# Editing a minibinder against kinesin light chain

Target, kinesin light chain from Emiliania huxleyi: MQKHGHPDIATALNNLADTCYLQGALEEAERLQRELWSFQRERLGDGHPQTLKVMGILLPVTLTAQGRFAEAMGLCSEAGSQMDEHLGEMHPHTIAAAALREVLAAHALYSAPPPI

Starting binder: MSKREERKEELRKRAGEVFKKNPDLREDIKKNLNKDTVEENKKKLEKAKEEGKDEDYDDYDDDEDNWAIMEVILEIALEIIDED

Co-folded model of the target and the binder:
Amino acid sequence: MQKHGHPDIATALNNLADTCYLQGALEEAERLQRELWSFQRERLGDGHPQTLKVMGILLPVTLTAQGRFAEAMGLCSEAGSQMDEHLGEMHPHTIAAAALREVLAAHALYSAPPPI
Amino acid sequence: MSKREERKEELRKRAGEVFKKNPDLREDIKKNLNKDTVEENKKKLEKAKEEGKDEDYDDYDDDEDNWAIMEVILEIALEIIDED
């Protein structure tokens, strides 16, 4: 019944990206997730939990499935730091990003990008 | 079977393909990932699942993606660590 919140654009993008991801259309899922990320940034701000979820969990998982580990690590790490500061260590998004980062760090230890 | 469990099984198949394509990732997990840290992260995720039901995330209904993805990642990591 309640499909409302903000206009249905964010919900539609998320649902379509989810469908593409589960069907294996990873390039289309990524494109839709980048649109969703841009939309959430404009609507809610860079540090909002819903914006950080796209940046640090959804998009990095799609990139990881594509084998793009360094890019996934960069986004996951940056968003995870913001989640830690704004949402706290026990927030579900923070825990999810930290877990993904640990798996990527096991591989990226040999090619991790330098911190700023 | 819940939507969450169906999605988790699909993600497990896809994660398996990633590890097949990237054997160096599998060996790096064995060598570099601490079993105690993975177990603690798994416990934190389970606790957050219980407490997350009380959080106010009404803007969209996709918290299940976080749980399914992370459960698959942590389960695979533990399986790789425990193989030898």

All structures and binding effects described here are computed predictions, not laboratory measurements.

## Step 1. What does Y57→F + M70→Q do to the starting binder?

Prediction: The pair is expected to hurt badly. Binder Y57 originally touches target P49, and M70 rests against target A96, A99 and L100. The variant has no reliable pose. Polar glutamine may suit that hydrophobic patch poorly, though neither edit is tested alone.

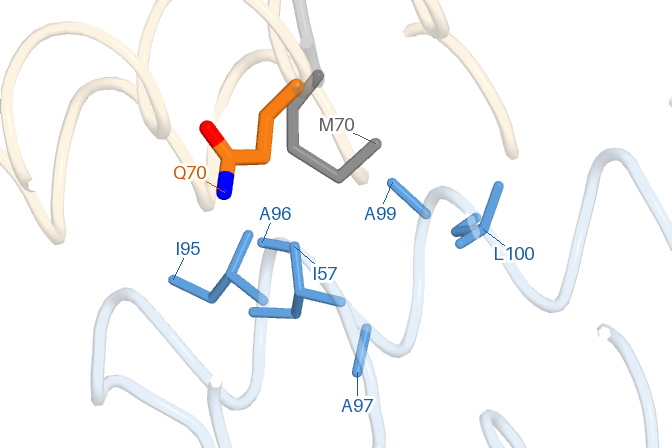
M70→Q overlaid on the earlier pose, with the old side chain gray, the new one orange and target residues, including A96, A99 and L100, blue. Here and below, any dashes link polar atoms that lie close in one sampled model; a bond that most other predictions lack is treated as absent in the text.

## Step 2. How does D28→R fare?

Prediction: It is expected to reduce affinity sharply. On binder helix 2, D28 hydrogen-bonds to target H107; with arginine, the binder cannot be placed confidently. The longer, positive side chain may fit poorly there.

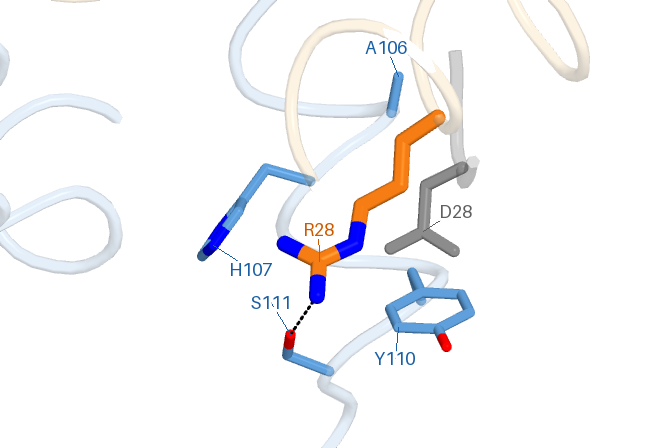
D28→R beside target A106, H107 and Y110.

## Step 3. What about L45→K?

Prediction: This edit is expected to hurt greatly. L45, on binder helix 3, lies against target I95, and the variant's pose is uncertain. Lysine probably puts a charge where a nonpolar contact is preferred.

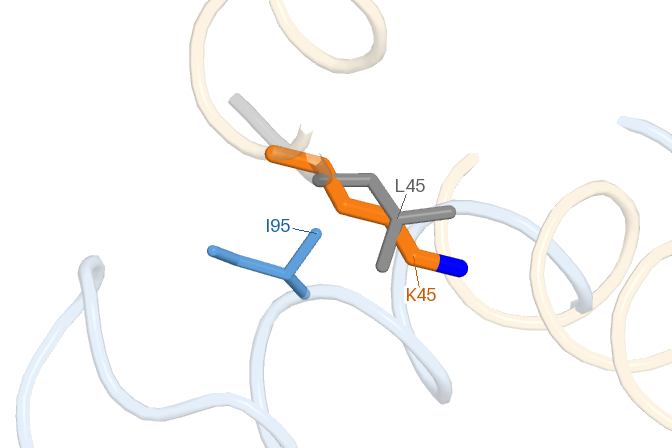
L45→K near target I95, overlaid on the earlier pose.

## Step 4. What follows from I29→W + A48→W?

Prediction: These edits are expected to reduce affinity severely, so the starting binder remains the current lead. Binder I29 (helix 2) grazes target V103 and A106, while binder A48 (helix 3) meets target P92. No dependable pose emerges, perhaps because one or both tryptophans are too bulky.

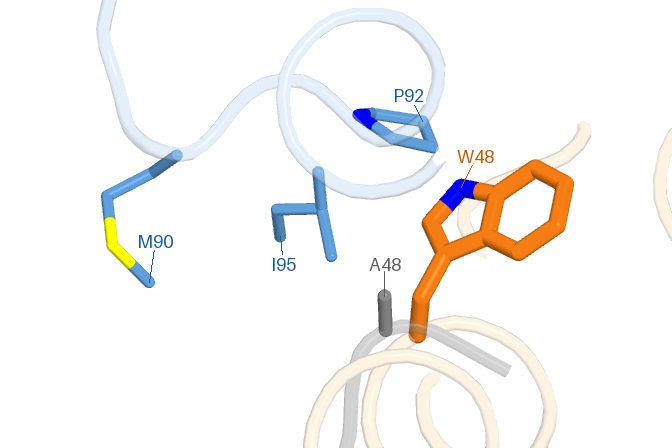
A48→W beside target M90, P92 and I95.

## Step 5. How does W67→L affect binding?

Prediction: It is expected to enhance affinity greatly and gives the new current lead. On binder helix 4, leucine keeps tryptophan's contact with target P92 and adds H93. Elsewhere, binder N41 reaches target A99, and binder D63 gains a salt bridge to target K53 and a hydrogen bond to H93. The smaller hydrophobic side chain may let its neighbors settle closer.

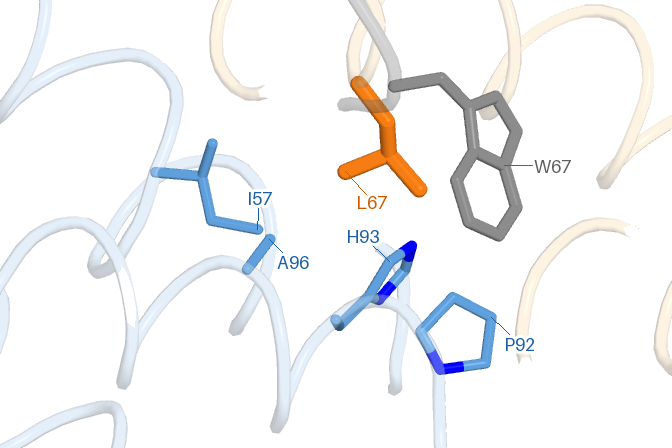
W67→L near target I57, P92, H93 and A96.

## Step 6. What happens with L11→V + D28→I + I73→F?

Prediction: The combination is expected to hurt severely. In the current lead, binder L11 (helix 1) touches target Y21 and L22, binder D28 hydrogen-bonds to target H107, and binder I73 (helix 4) skims target V61 and V103. With the variant's pose unresolved, no single edit can be blamed.

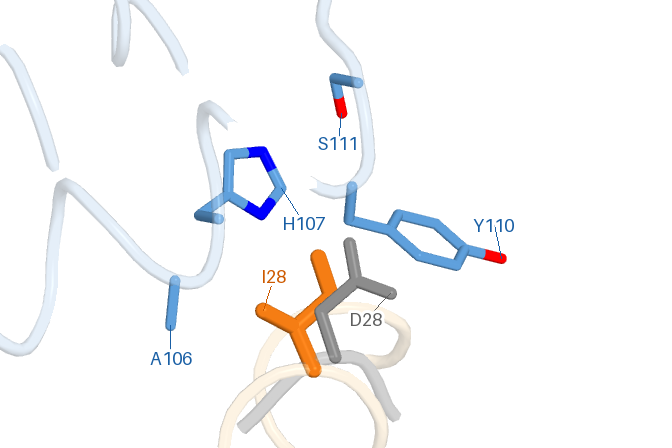
D28→I beside target A106, H107 and Y110.

## Step 7. What does N66→E change?

Prediction: It is expected to reduce affinity. N66, on binder helix 4, hydrogen-bonds to target K53 and lies against K53 and L58. Glutamate retains the packing, forms a salt bridge with K53 and hydrogen-bonds to target N14, but binder N32 loses its hydrogen bond to target Y110. That loss, or partial burial of a charge, may outweigh the gains.

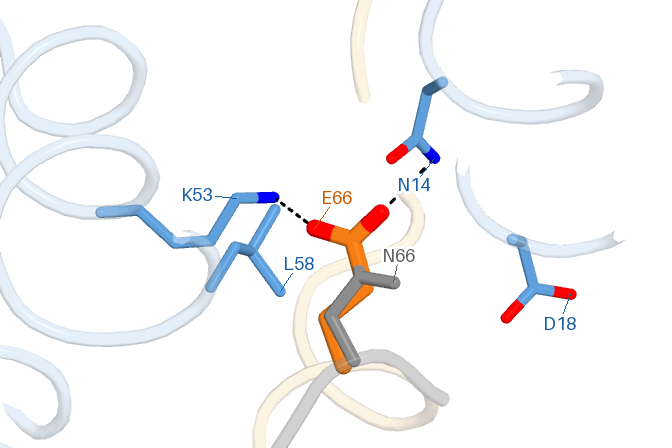
N66→E among target N14, D18, K53 and L58.

## Step 8. How does D28→A + D58→E compare?

Prediction: The pair is expected to help, and both edits carry forward. Alanine gives up the hydrogen bond to target H107 but nestles against H107 and Y110. Binder D24, E27 and K31 also reach Y110, while binder N32 loses it. Binder loop residue 58, previously without steady contact, now brushes target R43, L44 and H48. Closer seating of helix 2 is plausible, but either edit could contribute.

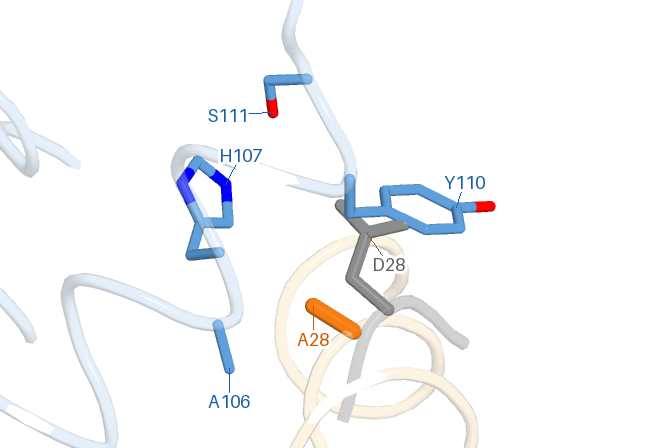
D28→A beside target A106, H107 and Y110.

## Step 9. What comes of L11→I + L45→A + D59→N?

Prediction: Together they are expected to reduce affinity drastically. Beforehand, binder L11 meets target Y21 and L22, binder L45 meets target P92 and I95, and binder loop residue D59 forms a salt bridge with target R43. No trustworthy pose remains. Lost nonpolar surface at 45 or lost charge at 59 could each matter.

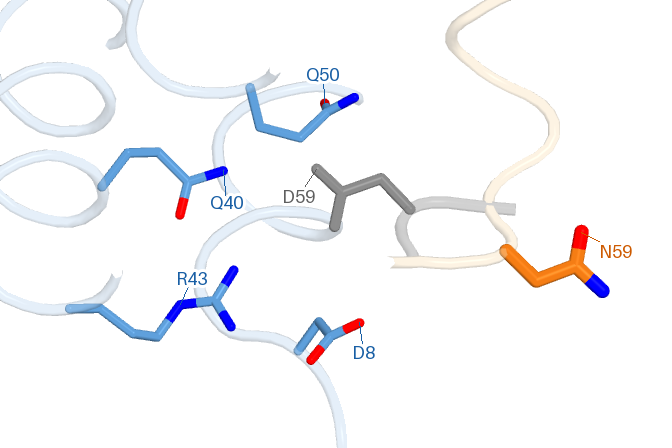
D59→N near target R43 and Q50, overlaid on the earlier pose.

## Step 10. What is the effect of R14→M + N32→H + D65→F?

Prediction: This set is expected to enhance affinity and joins the current lead. On binder helix 1, M14 loses arginine's hydrogen bond to the target Y21 backbone but touches Y21, G24 and L26. Binder H32 drops a hydrogen bond to the target A106 backbone, stays against A106 and L109, and adds Y110. On binder helix 4, F65 covers target D18, Y21 and L22, where aspartate had no lasting contact. The combined packing may outweigh lost salt bridges to target D18 and R43.

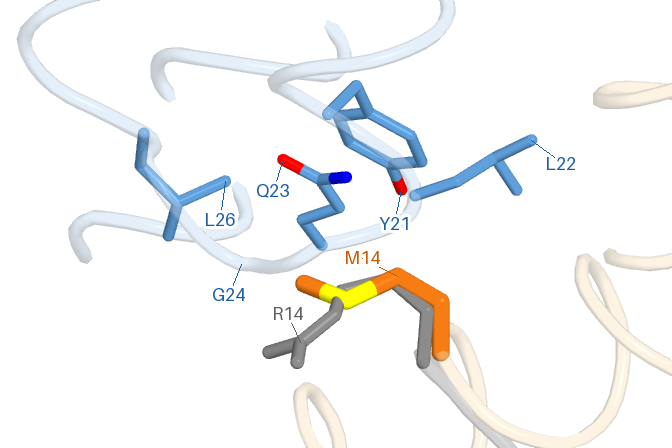
R14→M near target Y21, G24 and L26.

## Step 11. How does E27→M + A28→L + H32→I turn out?

Prediction: It is expected to hurt badly. All three original residues, on binder helix 2, touch target Y110, and between them they also cover A106, H107 and L109. The variant cannot be positioned reliably. Crowding at binder position 28 would agree with steps 2 and 6, although leucine is not tested alone.

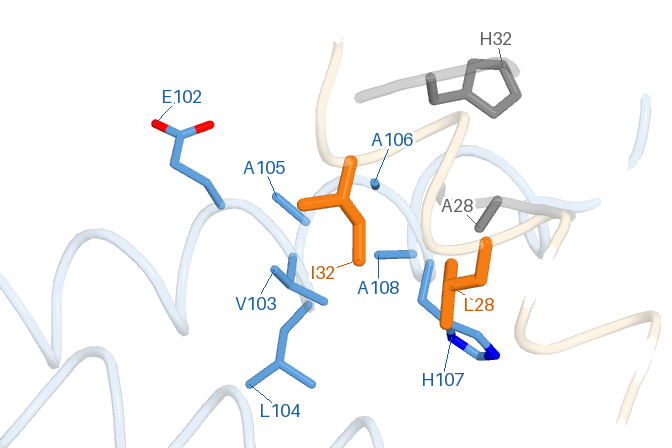
H32→I + A28→L near target V103, A106 and H107, overlaid on the earlier pose.

## Step 12. What does E58→I + L74→I do?

Prediction: The pair is expected to reduce affinity. Binder E58 hydrogen-bonds to target H48, whereas I58 finds no steady partner. On binder helix 4, residue 74 touches target A99 either way. Loop contacts with target Q50 and K53 also rearrange, so the loop edit seems the likelier cause.

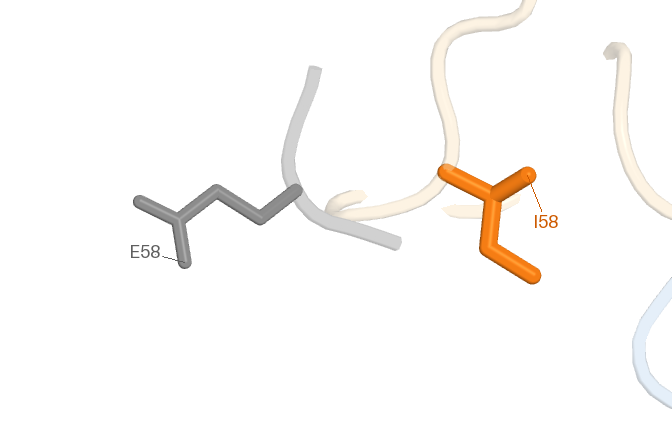
E58→I with the old binder overlaid on the new pose and no target residue close enough to draw.

## Step 13. What about I69→E?

Prediction: This edit is expected to hurt. I69, on binder helix 4, rests against target V61. Glutamate loses that contact and sits near target D18, probably exchanging hydrophobic packing for repulsion between negative charges.

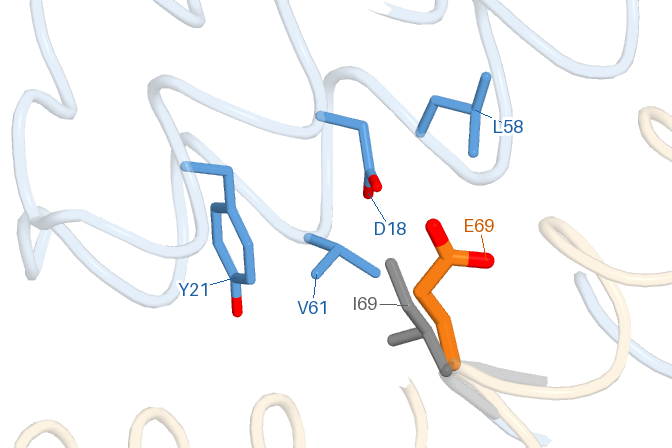
I69→E among target D18, Y21, L58 and V61.

## Step 14. How does D24→S fare?

Prediction: It is expected to leave affinity about the same and is not kept. On binder helix 2, serine preserves the contact with target Y110 and adds a hydrogen bond to H107. That bond may merely replace one with water.

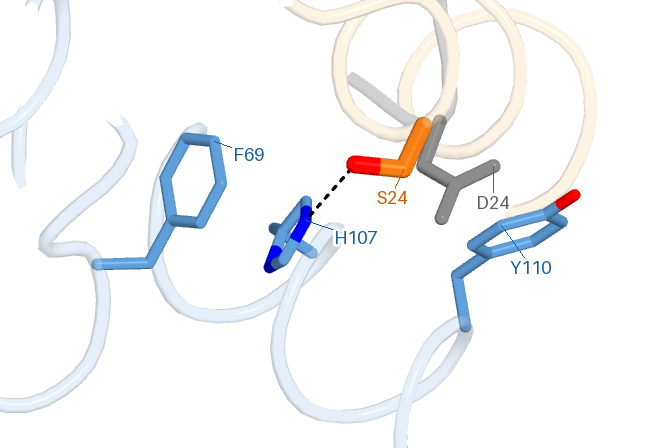
D24→S near target F69, H107 and Y110.

## Step 15. What happens with N22→H + G52→W + D62→Q?

Prediction: Little change in affinity is expected, and the current lead stays. Binder loop residue 22 still touches target F69 and adds hydrogen bonds to the target backbone at A65 and G67. Binder positions 52 and 62 previously lack steady contacts; W52 now meets target P92, and Q62 hydrogen-bonds to target N15 and the T11 backbone. Lost contacts at binder Y57 and E58 may cancel these gains.

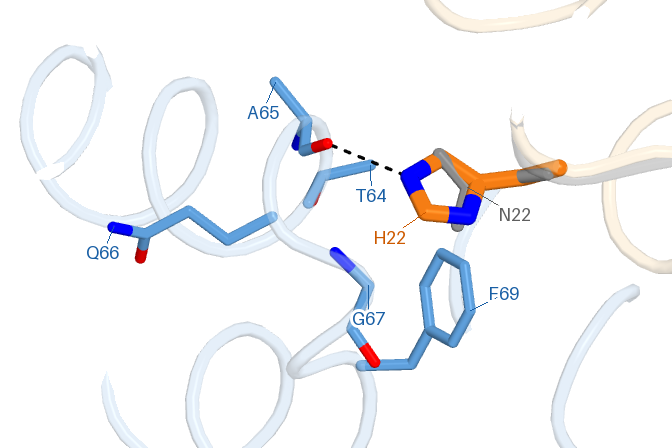
N22→H beside target A65, G67 and F69.

## Step 16. What does N22→H + D24→S give?

Prediction: The pair is expected to make little difference and is not adopted. Binder H22 again hydrogen-bonds to the target backbone at A65 and G67, and binder S24 to target H107, while contacts with target F69 and Y110 persist. The contacts do not explain the lack of gain.

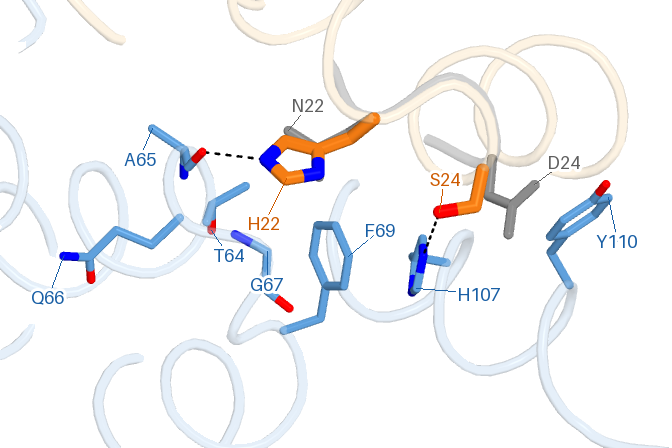
N22→H + D24→S near target A65, G67, F69, H107 and Y110.

## Step 17. What does G52→W do alone?

Prediction: It is expected to reduce affinity. Unlike glycine, tryptophan on binder helix 3 reaches target H91 and P92, but binder Y57 loses P92 and binder E58 loses target H48. The large ring may displace the loop, a cost the accompanying edits perhaps offset in step 15.

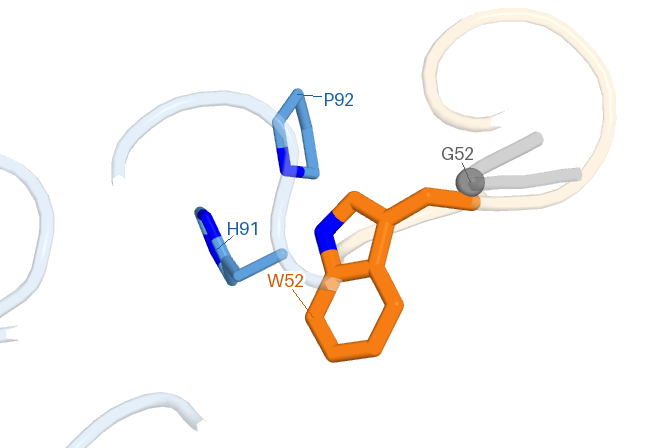
G52→W beside target H91 and P92.

## Which design comes out on top?

The best is the design from step 10, carrying R14→M + D28→A + N32→H + D58→E + D65→F + W67→L. It has a confidently modelled interface and is expected to bind far better than the start.

Final binder: MSKREERKEELRKMAGEVFKKNPDLREAIKKHLNKDTVEENKKKLEKAKEEGKDEDYEDYDDDEFNLAIMEVILEIALEIIDED

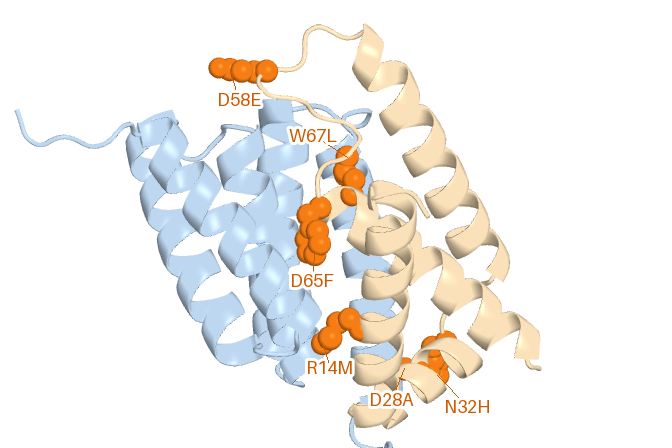
The final complex, with the target pale blue, the binder pale orange and side chains changed from the start as orange spheres.

## What does this target want from a binder?

The predictions favor well-fitted nonpolar contacts: binder L45 against target I95, binder A48 and L67 against target P92, binder I69 against target V61, and binder M70 against target A96, A99 and L100. Leucine at 67 is the only improvement isolated to one edit.

They also favor a small residue at binder position 28, with H32, facing target A106 and Y110; hydrophobic binder M14 and F65 around target Y21; and polar binder E58 bonding to target H48. These preferences rest largely on combined edits.

The predictions argue against lysine at binder position 45, glutamate at 66 or 69, large side chains at 28, and tryptophan alone at 52. Extra hydrogen bonds from binder positions 22 and 24 bring no clear predicted benefit.